The target is a bacterial histidine kinase, or possibly one domain of it, with this sequence: MATILIVEDNEKNMKLVRDILQHDGHVTLEATTGGEGLRLVAAARPDLVLLDIQLPDMDGIAVLRGIRANPALDATPVLAVSASVMPDERLKVVDSGFDALITKPIQLRQFRETVRRFLHKGRDRTDGTDSQDPPPHTP

The starting design is an 81-residue minibinder: DLDDKEIKKLAKKYPGKPSILDDLEDLFDNGLIIMDGKPLSLEDQNYLLQTFLDVGLDKISVKEFEKTMRRFVKEYKKRNQ

This is the structural model for those sequences.
Amino acid sequence: MATILIVEDNEKNMKLVRDILQHDGHVTLEATTGGEGLRLVAAARPDLVLLDIQLPDMDGIAVLRGIRANPALDATPVLAVSASVMPDERLKVVDSGFDALITKPIQLRQFRETVRRFLHKGRDRTDGTDSQDPPPHTP
Amino acid sequence: DLDDKEIKKLAKKYPGKPSILDDLEDLFDNGLIIMDGKPLSLEDQNYLLQTFLDVGLDKISVKEFEKTMRRFVKEYKKRNQ
Repeated sequence: MATILIVEDNEKNMKLVRDILQHDGHVTLEATTGGEGLRLVAAARPDLVLLDIQLPDMDGIAVLRGIRANPALDATPVLAVSASVMPDERLKVVDSGFDALITKPIQLRQFRETVRRFLHKGRDRTDGTDSQDPPPHTP
Repeated sequence: DLDDKEIKKLAKKYPGKPSILDDLEDLFDNGLIIMDGKPLSLEDQNYLLQTFLDVGLDKISVKEFEKTMRRFVKEYKKRNQ
């Protein structure tokens, strides 16, 4: 029951992700370029962004920085999607401020669980608390 | 292996199924689709996942599902000769 922006230039990858998310009852917004993604995220303020790092017009990290520069989107989870995860590339993704990394080709169970977690919690961005348990007391 | 008998079995099970993704998680996580004694690559799993989604969501017919699955097997065997 959420609006999810998918930023992905590959038609087959877009269709697969769309069909999975719509099967789980979500509404999808779709962008095939980083520039289109930035425009849609600002206009629609989706509940979550799935962002391919390798886009035709710009680096996905630059898209993330555009999102993070907008205080209205501060609570919006942004999950990186990448075809290759060399150790140095993984560190760059983590250090850039993505909320999680999803590798392609996707692993179905991990993909669905990760999306569900960030849609349910969203709070990893808002209160900064990482919680296995409910925090005993947080102002 | 994914032979004609298995393809027809899958074609009976998955069309119009409301919880198809839960079943597909189990199918792929348990390695129940094996070709030549080996589990499928994630790329091949994602291709088949799309085909299962298409038939489960009534975007393709059962007949088209079977045809696509047979084509996958044929191309897989060519690739792995």

The site on the target combines helical residues K15, L16, D19, I20, H23, L108, R109 and R112 with a loop carrying P105 and I106. The binder meets it mainly with helices 2 and 3. All structures and binding changes here come from a computational model, and none is measured.

What does Q50Y do in binder helix 3, where glutamine touches target K15 and L16 and hydrogen-bonds to D19 and the L16 backbone?

Result: Predicted affinity decreases sharply. Tyrosine touches target K12 and L16 and bonds instead to N13 and the K12 backbone. The ring probably cannot fit where the slimmer amide makes its bonds.

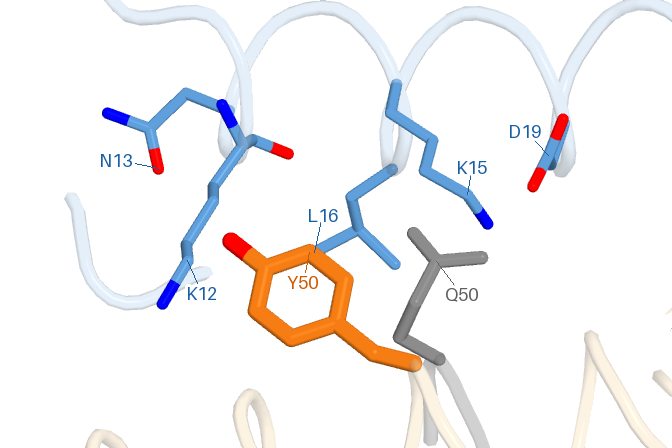
Q50Y, with the old side chain gray, the new one orange, and target K12, N13, K15, L16 and D19 blue. Here and below, any dashes link polar atoms that lie close in one sampled model; a bond that most other predictions lack is treated as absent in the text.

What about L21M with L49E, when binder L21 contacts target I20, H23, L108 and R112, and binder L49 contacts target L16 and L108?

Result: This design is far less likely to bind, by the model, and cannot be placed reliably. A charge between leucines is a plausible cause, though the methionine may contribute.

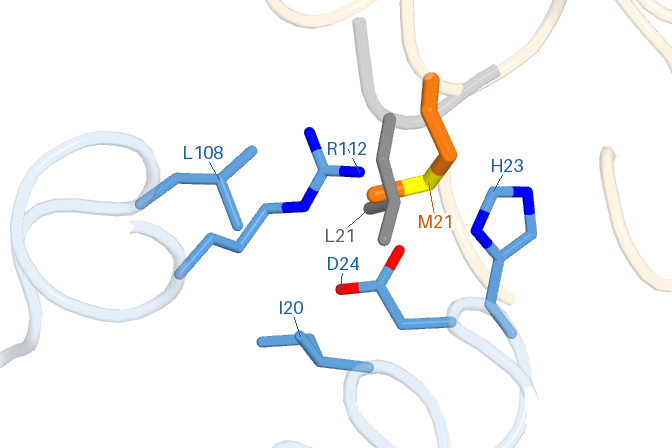
L21M, overlaid on the earlier pose, with target I20, H23, D24, L108 and R112.

Binder E25 lies against target L108 and R109 and forms a salt bridge with R112, while binder L42 touches target P105. How does E25L with L42M fare?

Result: The modelled interaction gets much weaker. M42 still meets target P105, and binder D29 gains a bond to the target R109 backbone, but L25 reaches only target L108. The lost charge pairing may explain the drop.

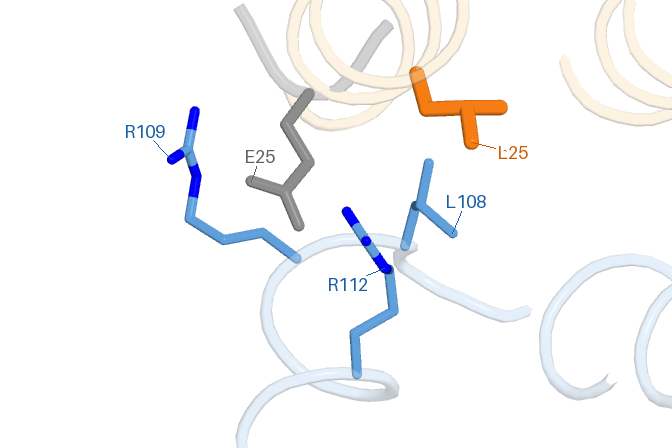
E25L with target L108, R109 and R112.

What happens with L57M, at a binder loop residue that grazes target H23?

Result: Predicted affinity is essentially unchanged, so the starting design remains the current lead. Methionine rests against target D19, whose charge probably offers it little.

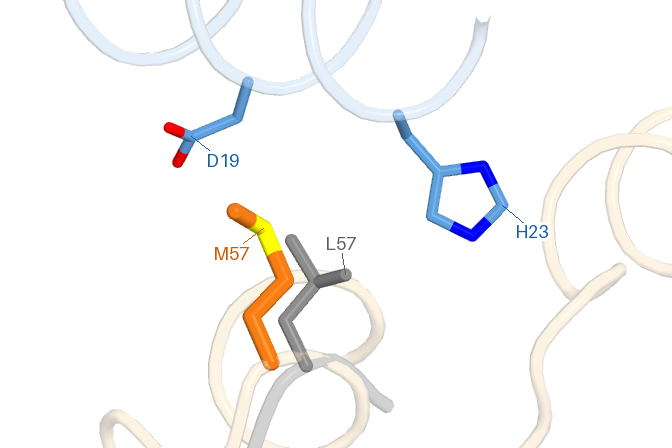
L57M with target D19 and H23.

How does L42I with L53Y do, when binder L42 meets target P105 and binder L53 only brushes target L16, D19 and I20?

Result: The design is expected to be a much weaker binder, with no dependable placement. Tyrosine may crowd the target helix, but its effect cannot be separated from the isoleucine's.

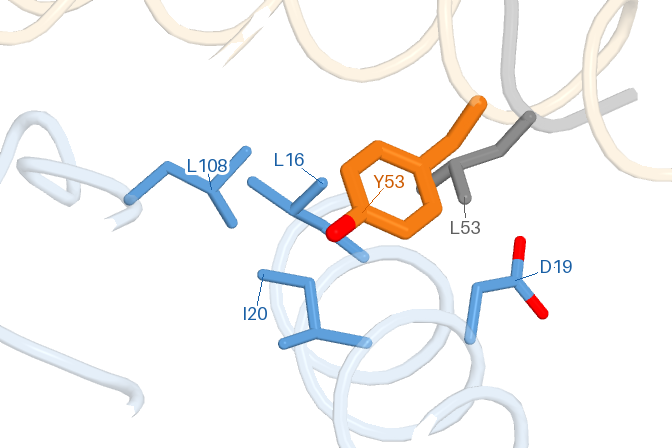
L53Y with target L16, D19, I20 and L108.

What if I33L, at a binder loop position without lasting target contact, accompanies L42D, which replaces the leucine on target P105?

Result: Predicted affinity decreases greatly. D42 stays on the proline, but contacts shift elsewhere: binder N46 loses its bond to target I106, and binder D29 trades its salt bridge with target R109 for backbone bonds. A carboxylate probably suits the nonpolar proline ring poorly.

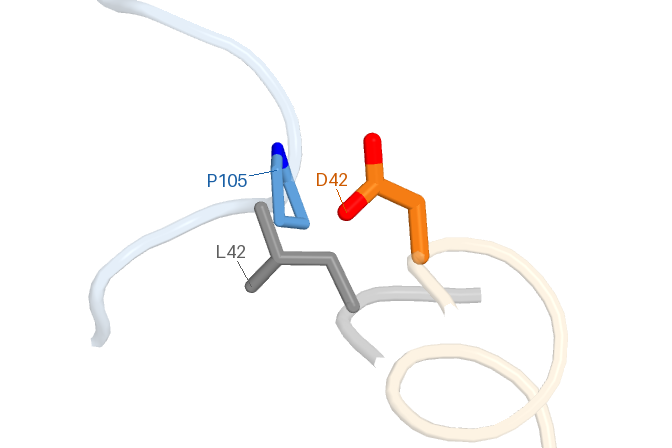
L42D with target P105, the old binder overlaid on the new pose.

Binder L49 touches target L16 and L108, and binder K59 pairs with target D19 near K15. What follows from L49A with K59R?

Result: The modelled interaction stays about the same, and neither substitution is kept. A49 only grazes target L16, R59 preserves the salt bridge, and binder L53 settles against target D19, perhaps offsetting the lost packing.

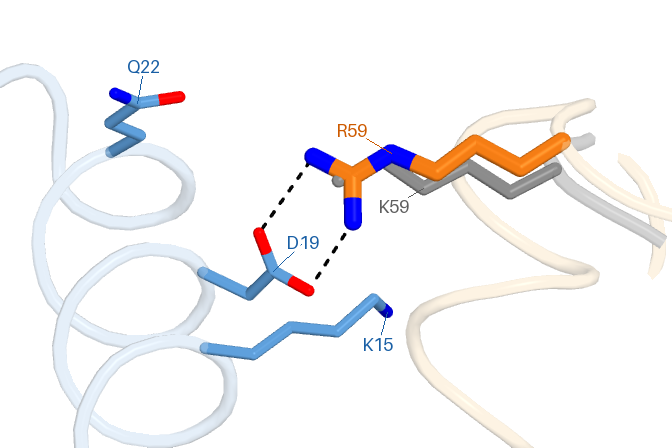
K59R with target K15, D19 and Q22.

How does D36N, at a binder loop position off the interface, fare with Q50F, which replaces the glutamine bonded to target L16 and D19?

Result: The pair is expected to reduce affinity severely, and the binding geometry is uncertain. Phenylalanine's side chain cannot make those hydrogen bonds, a likely cause given Q50Y.

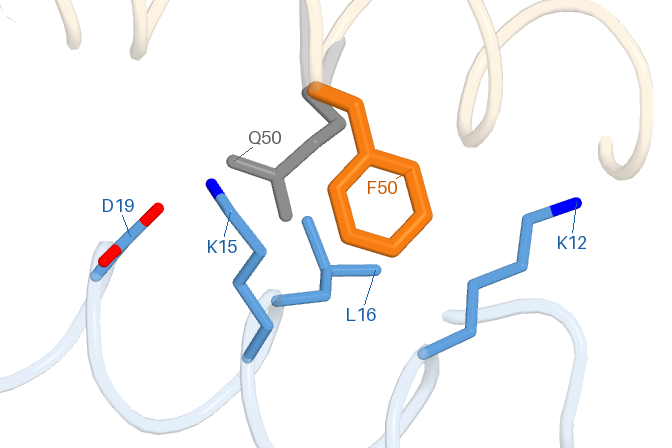
Q50F with target K12, K15, L16 and D19.

And if Q50F comes instead with E25Q, neutralizing the binder glutamate paired with target R112?

Result: By the model, binding is far less likely, and no trustworthy arrangement emerges. Both binder helices presumably lose polar anchors, though the share due to E25Q is unknown.

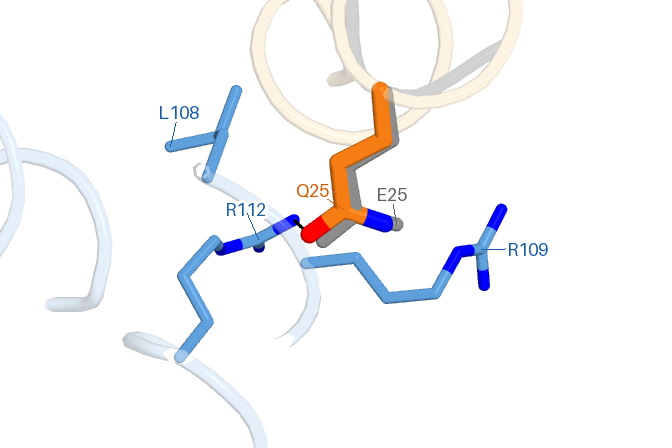
E25Q with target L108, R109 and R112.

What does L21A do alone, shortening the binder leucine set among target I20, H23, L108 and R112?

Result: Predicted affinity decreases. Alanine retains target H23 and R112 but misses I20 and L108, suggesting that leucine's reach fills a hydrophobic hollow.

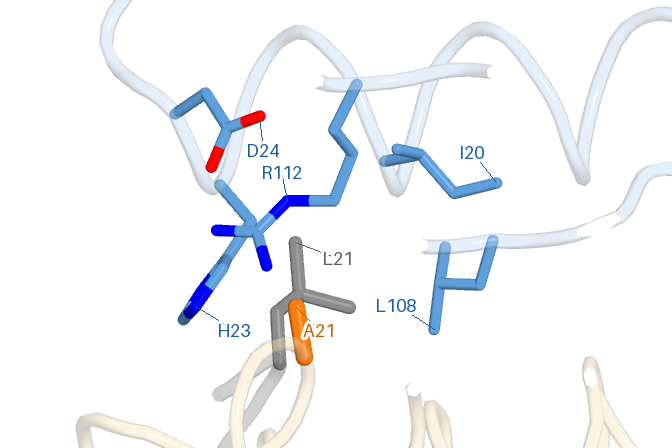
L21A with target I20, H23, D24, L108 and R112.

What about L53S, at the binder leucine lightly touching target L16, D19 and I20?

Result: The modelled interaction gets much weaker. Serine contacts target D19, while binder Q50 loses its hydrogen bonds to target L16 and D19. The leucine may help seat helix 3 so that those bonds can form.

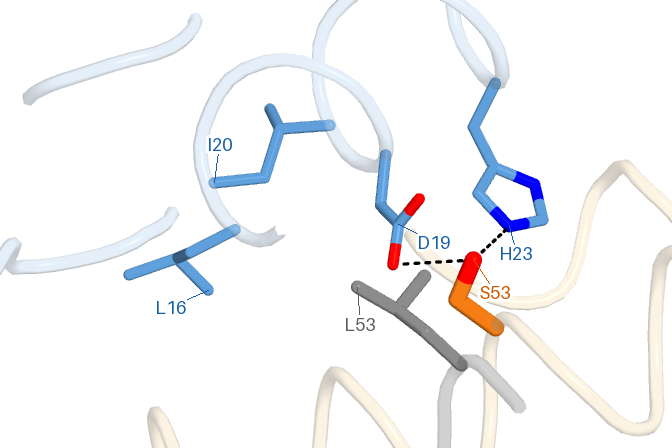
L53S with target L16, D19, I20 and H23.

What comes of T51V in binder helix 3 with V62A in helix 4, where neither original residue consistently meets the target?

Result: This design is expected to be a stronger binder and becomes the current lead. Both positions stay off the interface, so contacts do not explain the gain.

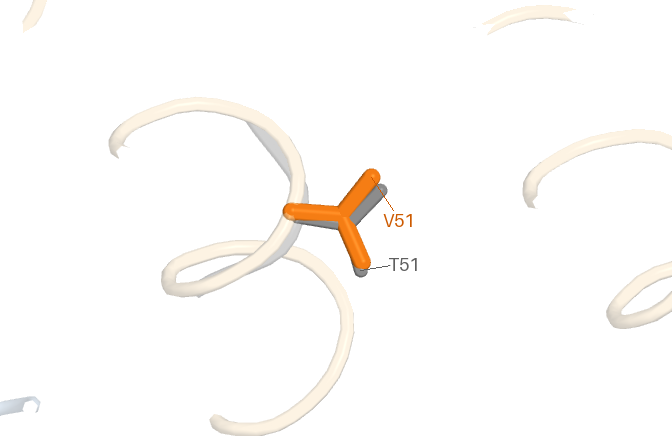
T51V, with no target residue near enough to draw.

Binder L21 reaches target I20 and L108, and binder N46 touches target L16 and P105 while bonding to the I106 backbone. How does L21N with N46L fare?

Result: Predicted affinity decreases steeply, leaving the binder's position unresolved. Asparagine probably suits the hydrophobic hollow poorly, and leucine's side chain cannot bond to the target backbone. Either could be responsible.

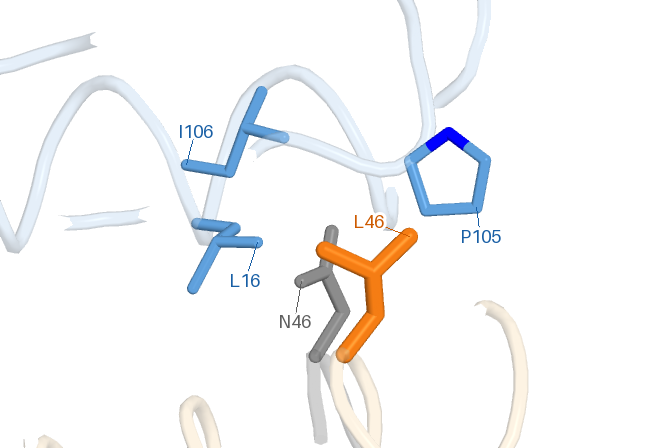
N46L, overlaid on the earlier pose, with target L16, P105 and I106.

What if N46L is paired instead with L53R, replacing the binder leucine that skims target L16, D19 and I20?

Result: The design is much less likely to bind, by the model, which finds no convincing placement. Arginine could in principle pair with target D19, but its bulk or the missing asparagine bond may outweigh that.

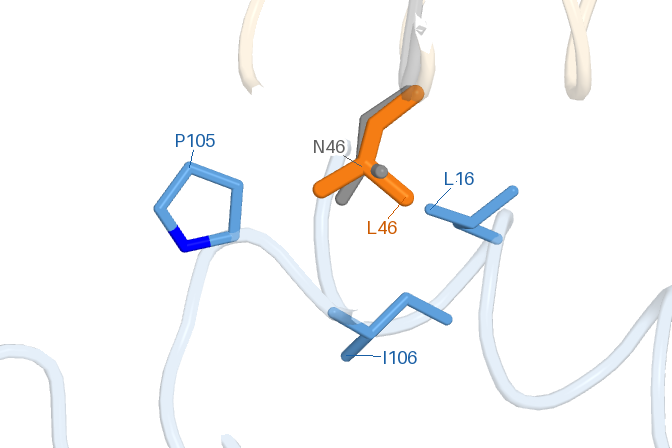
N46L beside target L16, P105 and I106, superimposed on the earlier pose.

How does V55S in binder helix 3 do with D58K in the following loop, both at positions lacking steady contact with the target?

Result: The pair is expected to enhance affinity and joins the current lead. S55 stays clear of the target, while K58 lies against target H23. Binder F28, L49 and L53 gain contacts with target L108, I20 and H23, respectively, although binder P18 loses its bond to H23 and binder L57 leaves target D19. The added packing may help, as may binder K59 no longer sitting near the like charge of target K15.

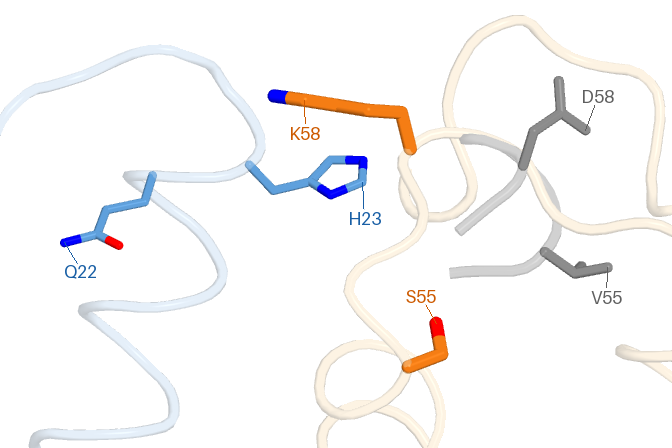
D58K and V55S with target Q22 and H23, the old binder overlaid on the new pose.

What does I34E do at a binder loop position with no regular target partner?

Result: Predicted affinity increases, and the substitution is carried forward. Glutamate finds no partner either, so contacts give no explanation. It may simply suit the loop better.

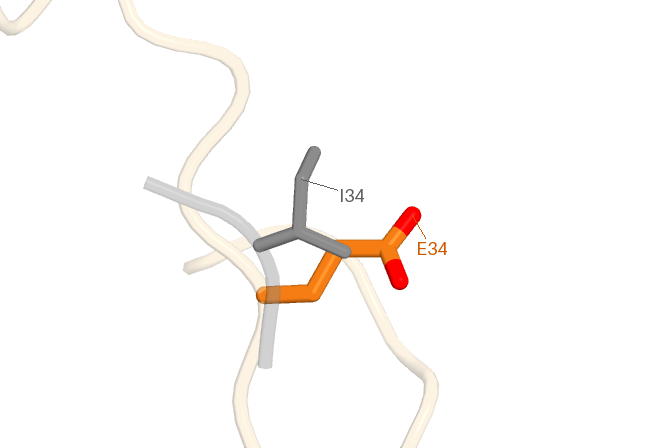
I34E, with no target residue close enough to show.

Binder I20 touches target H23, and binder E25 now pairs with target R109 and R112 beside L108. What happens with I20Y and E25W?

Result: The modelled interaction gets far weaker. Y20 keeps target H23, but binder K58 loses it. W25 touches target L108 and R109 without the salt bridges, a likely cost beside these arginines.

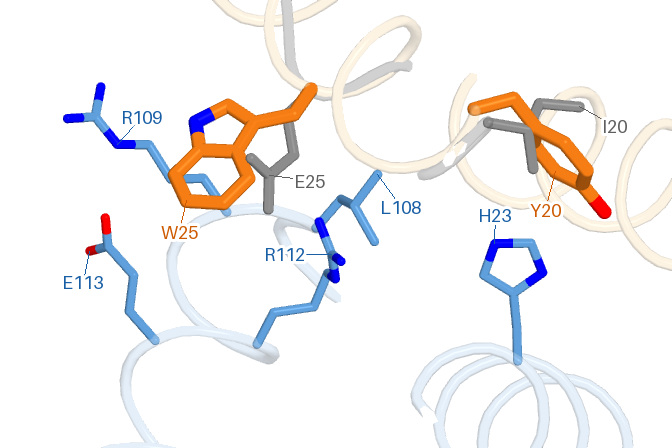
E25W and I20Y with target H23, L108, R109, R112 and E113.

The best design overall carries I34E, T51V, V55S, D58K and V62A. Its interface is confidently modelled, and it is expected to be a much stronger binder than the start: DLDDKEIKKLAKKYPGKPSILDDLEDLFDNGLIEMDGKPLSLEDQNYLLQVFLDSGLKKISAKEFEKTMRRFVKEYKKRNQ

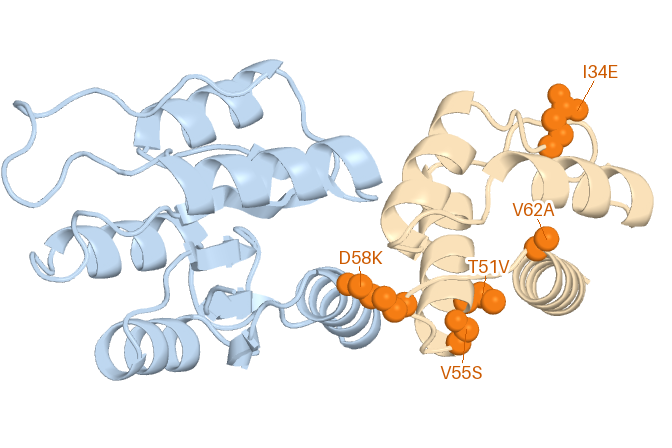
The final complex, with the target pale blue, the binder pale orange and the substituted side chains as orange spheres.

What does this target want from a binder? The predictions favor aliphatic packing flanked by polar anchors. Single substitutions support leucine at binder position 21 to reach target I20 and L108, glutamine at 50 to bond with target L16 and D19, and leucine at 53 beside it. Paired substitutions suggest, less firmly, glutamate at 25 facing the target arginines, leucine at 42 on target P105, and asparagine at 46 for the target I106 backbone. Position 49 tolerates alanine, at least alongside K59R.

The predictions disfavor aromatic rings at 50, small side chains at 21 or 53, and designs that remove the charge at 25 or put acids at 42 or 49. They favor keeping this central interface and adjusting its surroundings, with glutamate at 34, valine at 51 together with alanine at 62, and serine at 55 together with a lysine at 58 that reaches target H23.